Client: A histidine sits in a loop of my target, phosphatidylethanolamine-binding protein. What does an antibody Fv need to recognise the site around it?

The target sequence is: MSSTAFADGASIPRRYTCDGENVSPPLDFDGVPGDAAELVVLVEDPDAPHGTFVHWVVWGIDPHETALGTGELPSGAEQGRNSFGKRGYGGPCPPKGKSHRYVFSVLAADAKPTLPQGASADDVKRALTGHTAAYGTLTGRYGR

The starting Fv is: VH: QITLKESGPTLVKPTQTLTLTCTFSGFSLDDGMVYVSWIRQPPGKALEWLASINSLDVKFYNPSLKSRLTVTKDTSKNQVVLTMTNMDPVDTATYYCARDDDGGFDYWGQGTLVTVSS VL: DIQMTQSPSSLSTSVGDRVTITCRASQDIKNRLAWYQQKPGKAPKLLIYDATSLQSGVASRFSGSGSGTDFTFTISSLQPEDVATYFCQQRFSDHYTFGQGTKLEIK

Consultant: Every structure and binding effect here is computed, so treat each as a plausible estimate, not a measurement. Numbering is sequential along each chain. HC and LC mark the binder's heavy and light chains, and unprefixed residues are the target's.

Your histidine, His50, starts out surrounded by HC Tyr35, HC Trp49, HC Ser52, HC Phe60, LC Asp94 and LC Tyr96. HC Met33 and HC Val58 cover Phe53 and Phe84, while HC Asp31 and HC Asp101 form salt bridges with Lys96 and Lys98, respectively.

Client: What does round one, HC D100N + LC D94S, do?

Consultant: It is predicted to bind much more tightly and becomes the running best. HC Asp100 in CDR-H3 only grazes Pro49 and His50, whereas asparagine hydrogen-bonds to His50. LC Ser94 keeps the aspartate's backbone hydrogen bond to His50, and LC Tyr96 gains contact with Pro49. This loop may prefer neutral neighbours, though neither mutation can take sole credit.

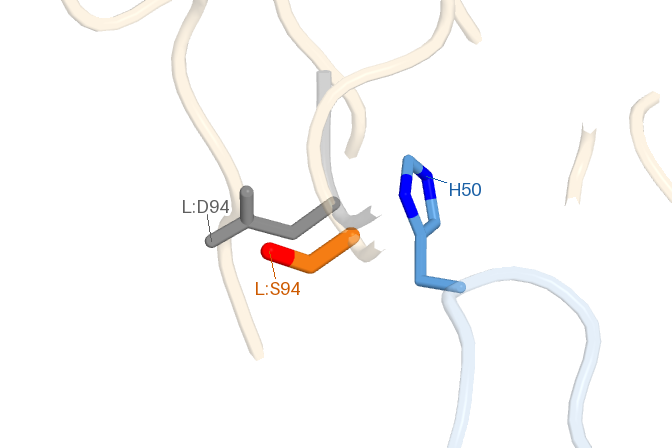
LC D94S beside target His50, with the old side chain gray, the new one orange and target residues blue. Each close-up shows one of several predicted models, with close polar atoms joined by dashes; the discussion ignores those that don't recur across predictions.

Client: And round two, HC L56K + HC F60Y + LC S94P?

Consultant: Tighter binding is predicted, so all three carry forward. In CDR-H2, HC Lys56 lies against Phe84 as leucine does, and HC Tyr60 preserves the ring contact with His50. LC Pro94 keeps the backbone bond to His50 but loses the serine's packing. These contacts don't explain the gain.

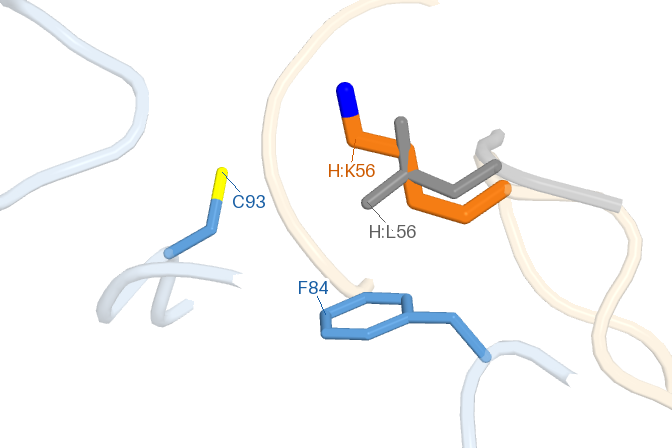
HC L56K beside target Phe84 and Cys93.

Client: How about HC K56I + LC F92L in round three?

Consultant: That pair is predicted to bind far more weakly than the running best. HC Ile56 still meets Phe84, and LC residue 92 only skims Gly51 in either form, leaving the cause unclear.

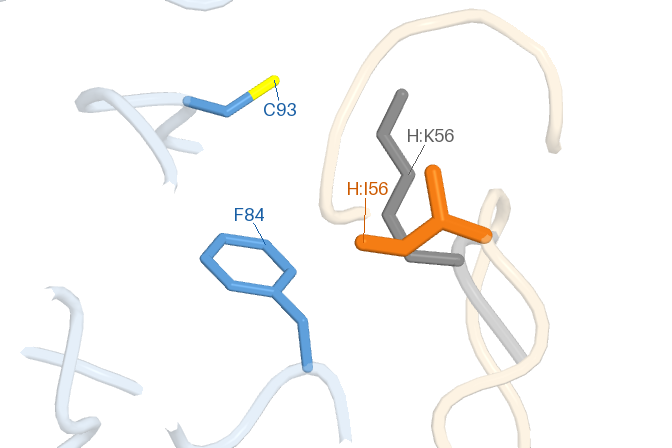
HC K56I beside target Phe84 and Cys93.

Client: Round four is HC D31P + LC P94K. What happens?

Consultant: Predicted binding is much weaker, with no reliable placement of the antibody. In the running best, HC Asp31 pairs with Lys96 and the LC Pro94 backbone bonds to His50. Proline removes the acid and may distort CDR-H1, while lysine puts a charge near His50. Either could be responsible.

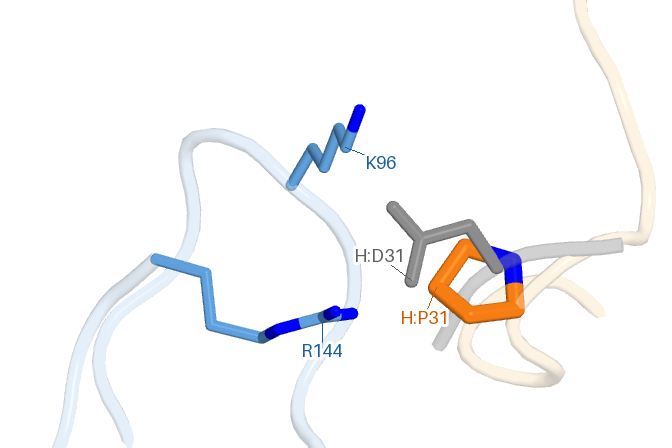
HC D31P laid onto the earlier design's pose, near target Lys96 and Arg144.

Client: What about round five, LC R91P + LC P94A + LC Y96V?

Consultant: This variant is expected to bind far more weakly. LC Tyr96 rests against Pro49 and His50 and bonds to the Pro49 backbone, but valine hardly reaches His50. LC Ala94 retains its backbone bond, and LC Pro91 gains one to Gly51, which the arginine only brushes. The hydrogen bonds from CDR-H3 to His50 and His100 also disappear. Losing the tyrosine's ring and hydroxyl is a plausible cause, but it isn't isolated.

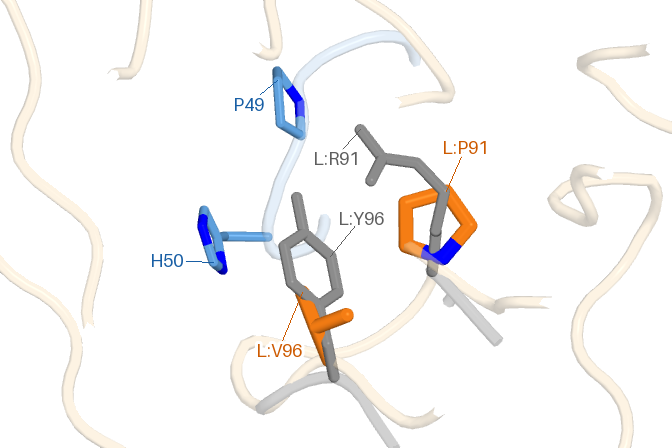
LC R91P + LC Y96V beside target Pro49 and His50.

Client: And HC K56L + HC Y60H in round six?

Consultant: The prediction is much weaker binding. HC Leu56 still contacts Phe84 and HC His60 still contacts His50, but LC Arg32 loses its bond to the Pro49 backbone. The smaller ring may support the loop less well, although the contacts say little about so large a drop.

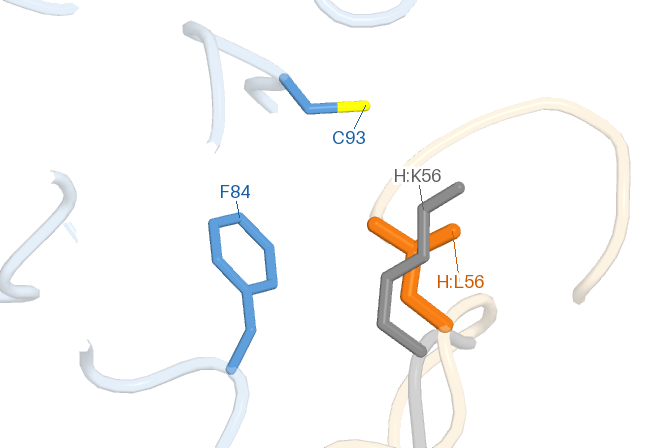
HC K56L beside target Phe84 and Cys93.

Client: What comes of round seven, HC Y60N + LC R32D?

Consultant: It is predicted to bind much more weakly, and its pose is too uncertain to read. In the running best, LC Arg32 in CDR-L1 hydrogen-bonds to the backbone of Pro46, Ala48 and Pro49. Aspartate cannot donate such bonds, and HC Asn60 has no ring to offer His50, so both mutations may contribute.

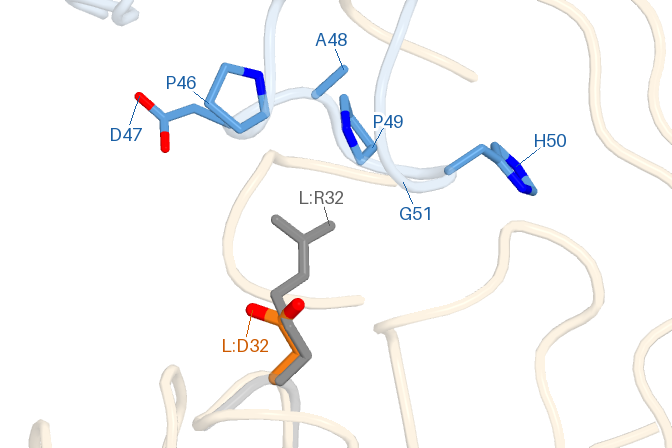
LC R32D laid onto the earlier design's pose, along the target loop from Pro46 to Gly51.

Client: Round eight brings HC K56F + LC Q55H. How does it fare?

Consultant: It is predicted to bind more tightly and becomes the running best. HC Phe56 touches Cys93 as well as the lysine's partner, Phe84, although HC Met33 gives up its packing against Cys93. HC Asp31 gains a backbone hydrogen bond to Arg144. LC residue 55 has no consistent target contact before or after. An aromatic ring suiting this hydrophobic patch is therefore the likelier explanation, though the mutations come together.

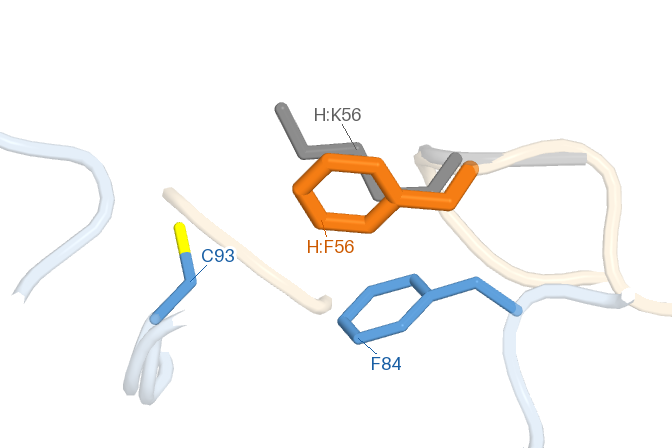
HC K56F beside target Phe84 and Cys93.

Client: What about HC Y60W + HC D102I + LC R91N in round nine?

Consultant: Far weaker binding is expected. HC Asp102 hydrogen-bonds to target His100, whereas isoleucine leans on Lys98 instead. The HC Asp101 salt bridge and the HC Asn100 bond to His50 both vanish. HC Trp60 still meets His50, and LC residue 91 remains peripheral. The losses suggest that nonpolar contact is a poor substitute for the polar bonds of CDR-H3.

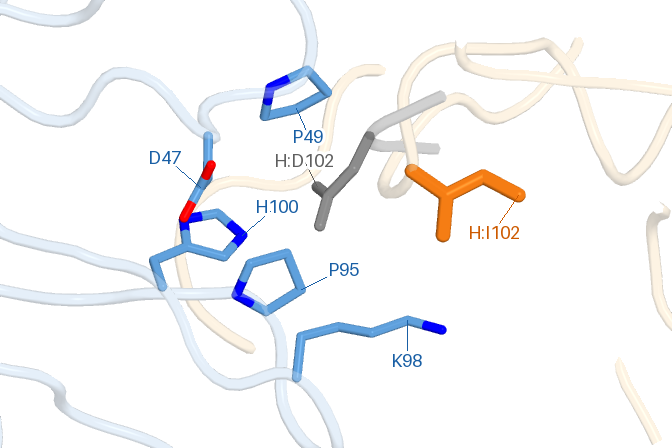
HC D102I among target Asp47, Pro49, Pro95, Lys98 and His100.

Client: And round ten, HC Y35W + HC V58P + HC N100V?

Consultant: Together they are predicted to weaken binding greatly. HC Trp35 keeps His50 but trades Pro49 for Phe53, while HC Pro58 retains the valine's partners, Phe53 and Phe84. HC Val100 touches Pro49, but its side chain cannot hydrogen-bond to His50. LC Arg32 also lets go of Pro46 and Pro49, so the reshaped pocket may seat the loop less well.

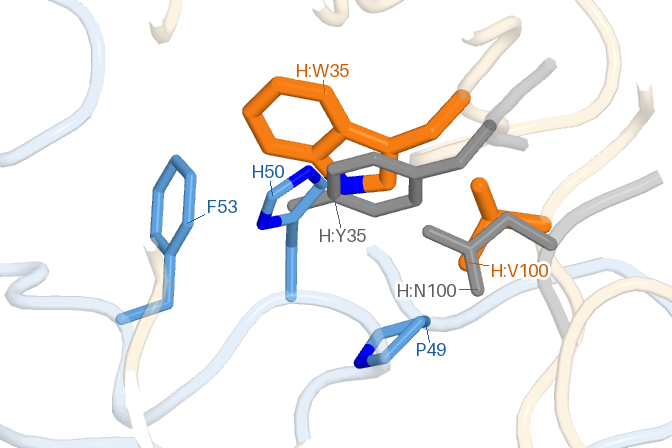
HC Y35W + HC N100V beside target Pro49, His50 and Phe53.

Client: Round eleven is HC D31E + LC R32L. What follows?

Consultant: The pair is predicted to bind much more weakly. HC Glu31 keeps the charge but loses the backbone bonds to Lys96 and Arg144. LC Leu32 makes no lasting contact where arginine holds the loop backbone. The CDR-H3 bonds to His50 and Lys98 go too, so the cost probably reflects polar losses across both chains.

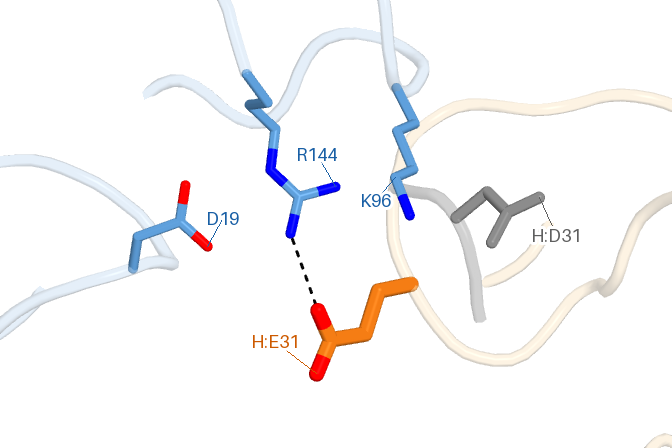
HC D31E near target Asp19, Lys96 and Arg144.

Client: How does HC G32K + LC R91I do in round twelve?

Consultant: Modelled binding is far weaker, and no dependable pose emerges. HC Gly32 sits at the edge of contact with Cys93, Pro94, Pro95 and Arg144, as LC Arg91 does with Pro49 and Gly51. CDR-H1 may need glycine's small size or backbone freedom, but there are no new contacts to judge by.

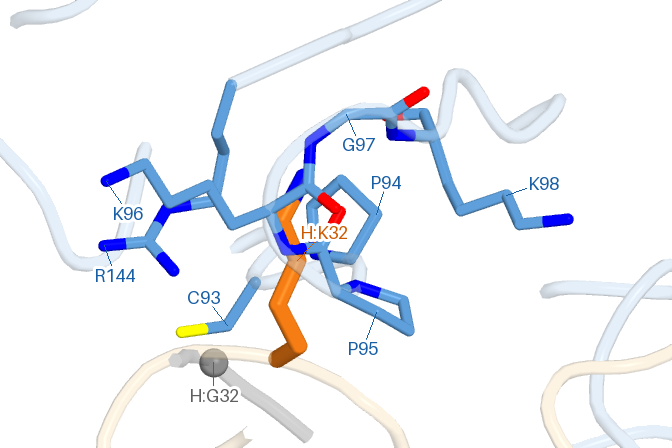
HC G32K laid onto the earlier design's pose, near target Cys93 through Lys98 and Arg144.

Client: And round thirteen, HC G32F + HC N100A + LC S93L?

Consultant: It is predicted to bind much more weakly. HC Phe32 gains packing against Lys96 and Arg144, but the flanking backbone bonds, HC Asp31 to Lys96 and HC Met33 to Cys93, are lost. That fits a bulky side chain displacing CDR-H1. HC Ala100 also forfeits the bond to His50, while LC residue 93 scarcely meets His50 either way.

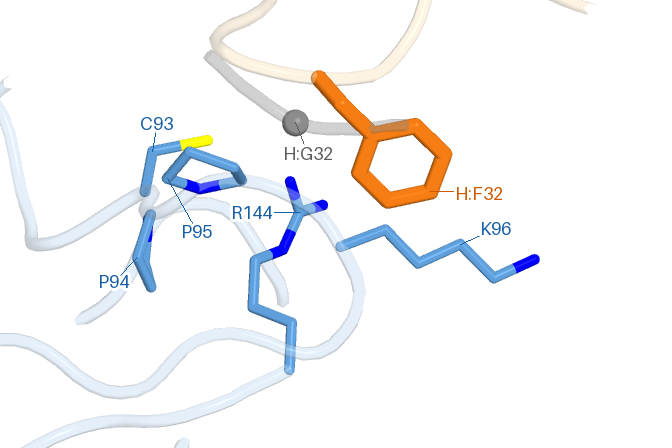
HC G32F beside target Cys93 through Lys96 and Arg144.

Client: What does round fourteen, HC F56L + HC Y60F, give?

Consultant: Much weaker binding is predicted. HC Leu56 keeps Phe84 but loses Cys93, and HC Phe60 still lies against His50. HC Asp31 exchanges its backbone bonds to Lys96 and Arg144 for a Lys96 salt bridge. The ring of HC Phe56, the hydroxyl of HC Tyr60, or both may matter.

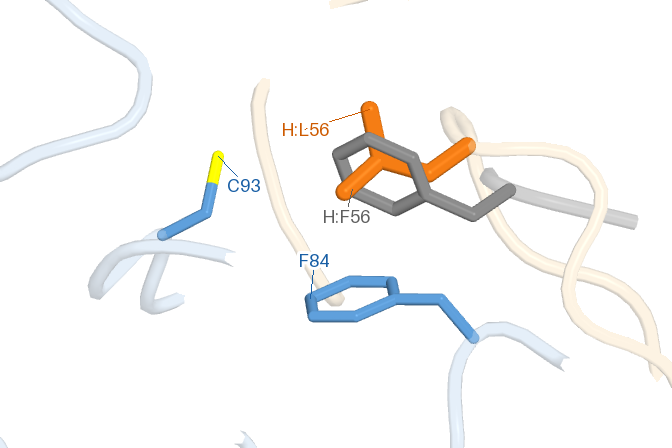
HC F56L beside target Phe84 and Cys93.

Client: Which design is best overall?

Consultant: The one from round eight, which is predicted to bind far more tightly than the start and has a confidently modelled interface. It carries HC L56F + HC F60Y + HC D100N + LC Q55H + LC D94P.

Its sequence is: VH: QITLKESGPTLVKPTQTLTLTCTFSGFSLDDGMVYVSWIRQPPGKALEWLASINSFDVKYYNPSLKSRLTVTKDTSKNQVVLTMTNMDPVDTATYYCARNDDGGFDYWGQGTLVTVSS VL: DIQMTQSPSSLSTSVGDRVTITCRASQDIKNRLAWYQQKPGKAPKLLIYDATSLHSGVASRFSGSGSGTDFTFTISSLQPEDVATYFCQQRFSPHYTFGQGTKLEIK

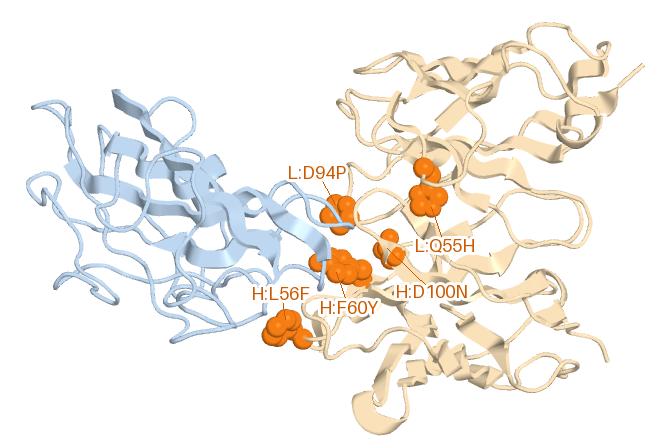
The whole final complex, with the target pale blue, the binder pale orange and side chains that differ from the start as orange spheres.

Client: So what does this target want from a binder?

Consultant: The predictions favor an aromatic pocket with neutral hydrogen-bonding groups around His50, built from HC Tyr35, HC Trp49, HC Tyr60 and LC Tyr96 with HC Ser52 and HC Asn100. LC Pro94 contributes through its backbone, and LC Arg32 supplies a long hydrogen-bond donor for the target loop's backbone.

They also favor hydrophobic cover over Phe53 and Phe84 from HC Met33 and HC Val58, with aromatic HC Phe56 spanning Phe84 and Cys93. Acidic HC Asp101 and HC Asp102 suit Lys98 and His100, while HC Asp31 and small HC Gly32 appear to keep the CDR-H1 backbone in bonding range.

Since every round combines mutations, the cautions are inferences. Avoid bulk at HC position 32, aliphatic replacements for HC Phe56, swaps of HC Tyr60, and removing the polar groups of HC Asn100, HC Asp102, LC Arg32 or LC Tyr96. The predictions favor keeping those hydrogen bonds over trading them for extra packing.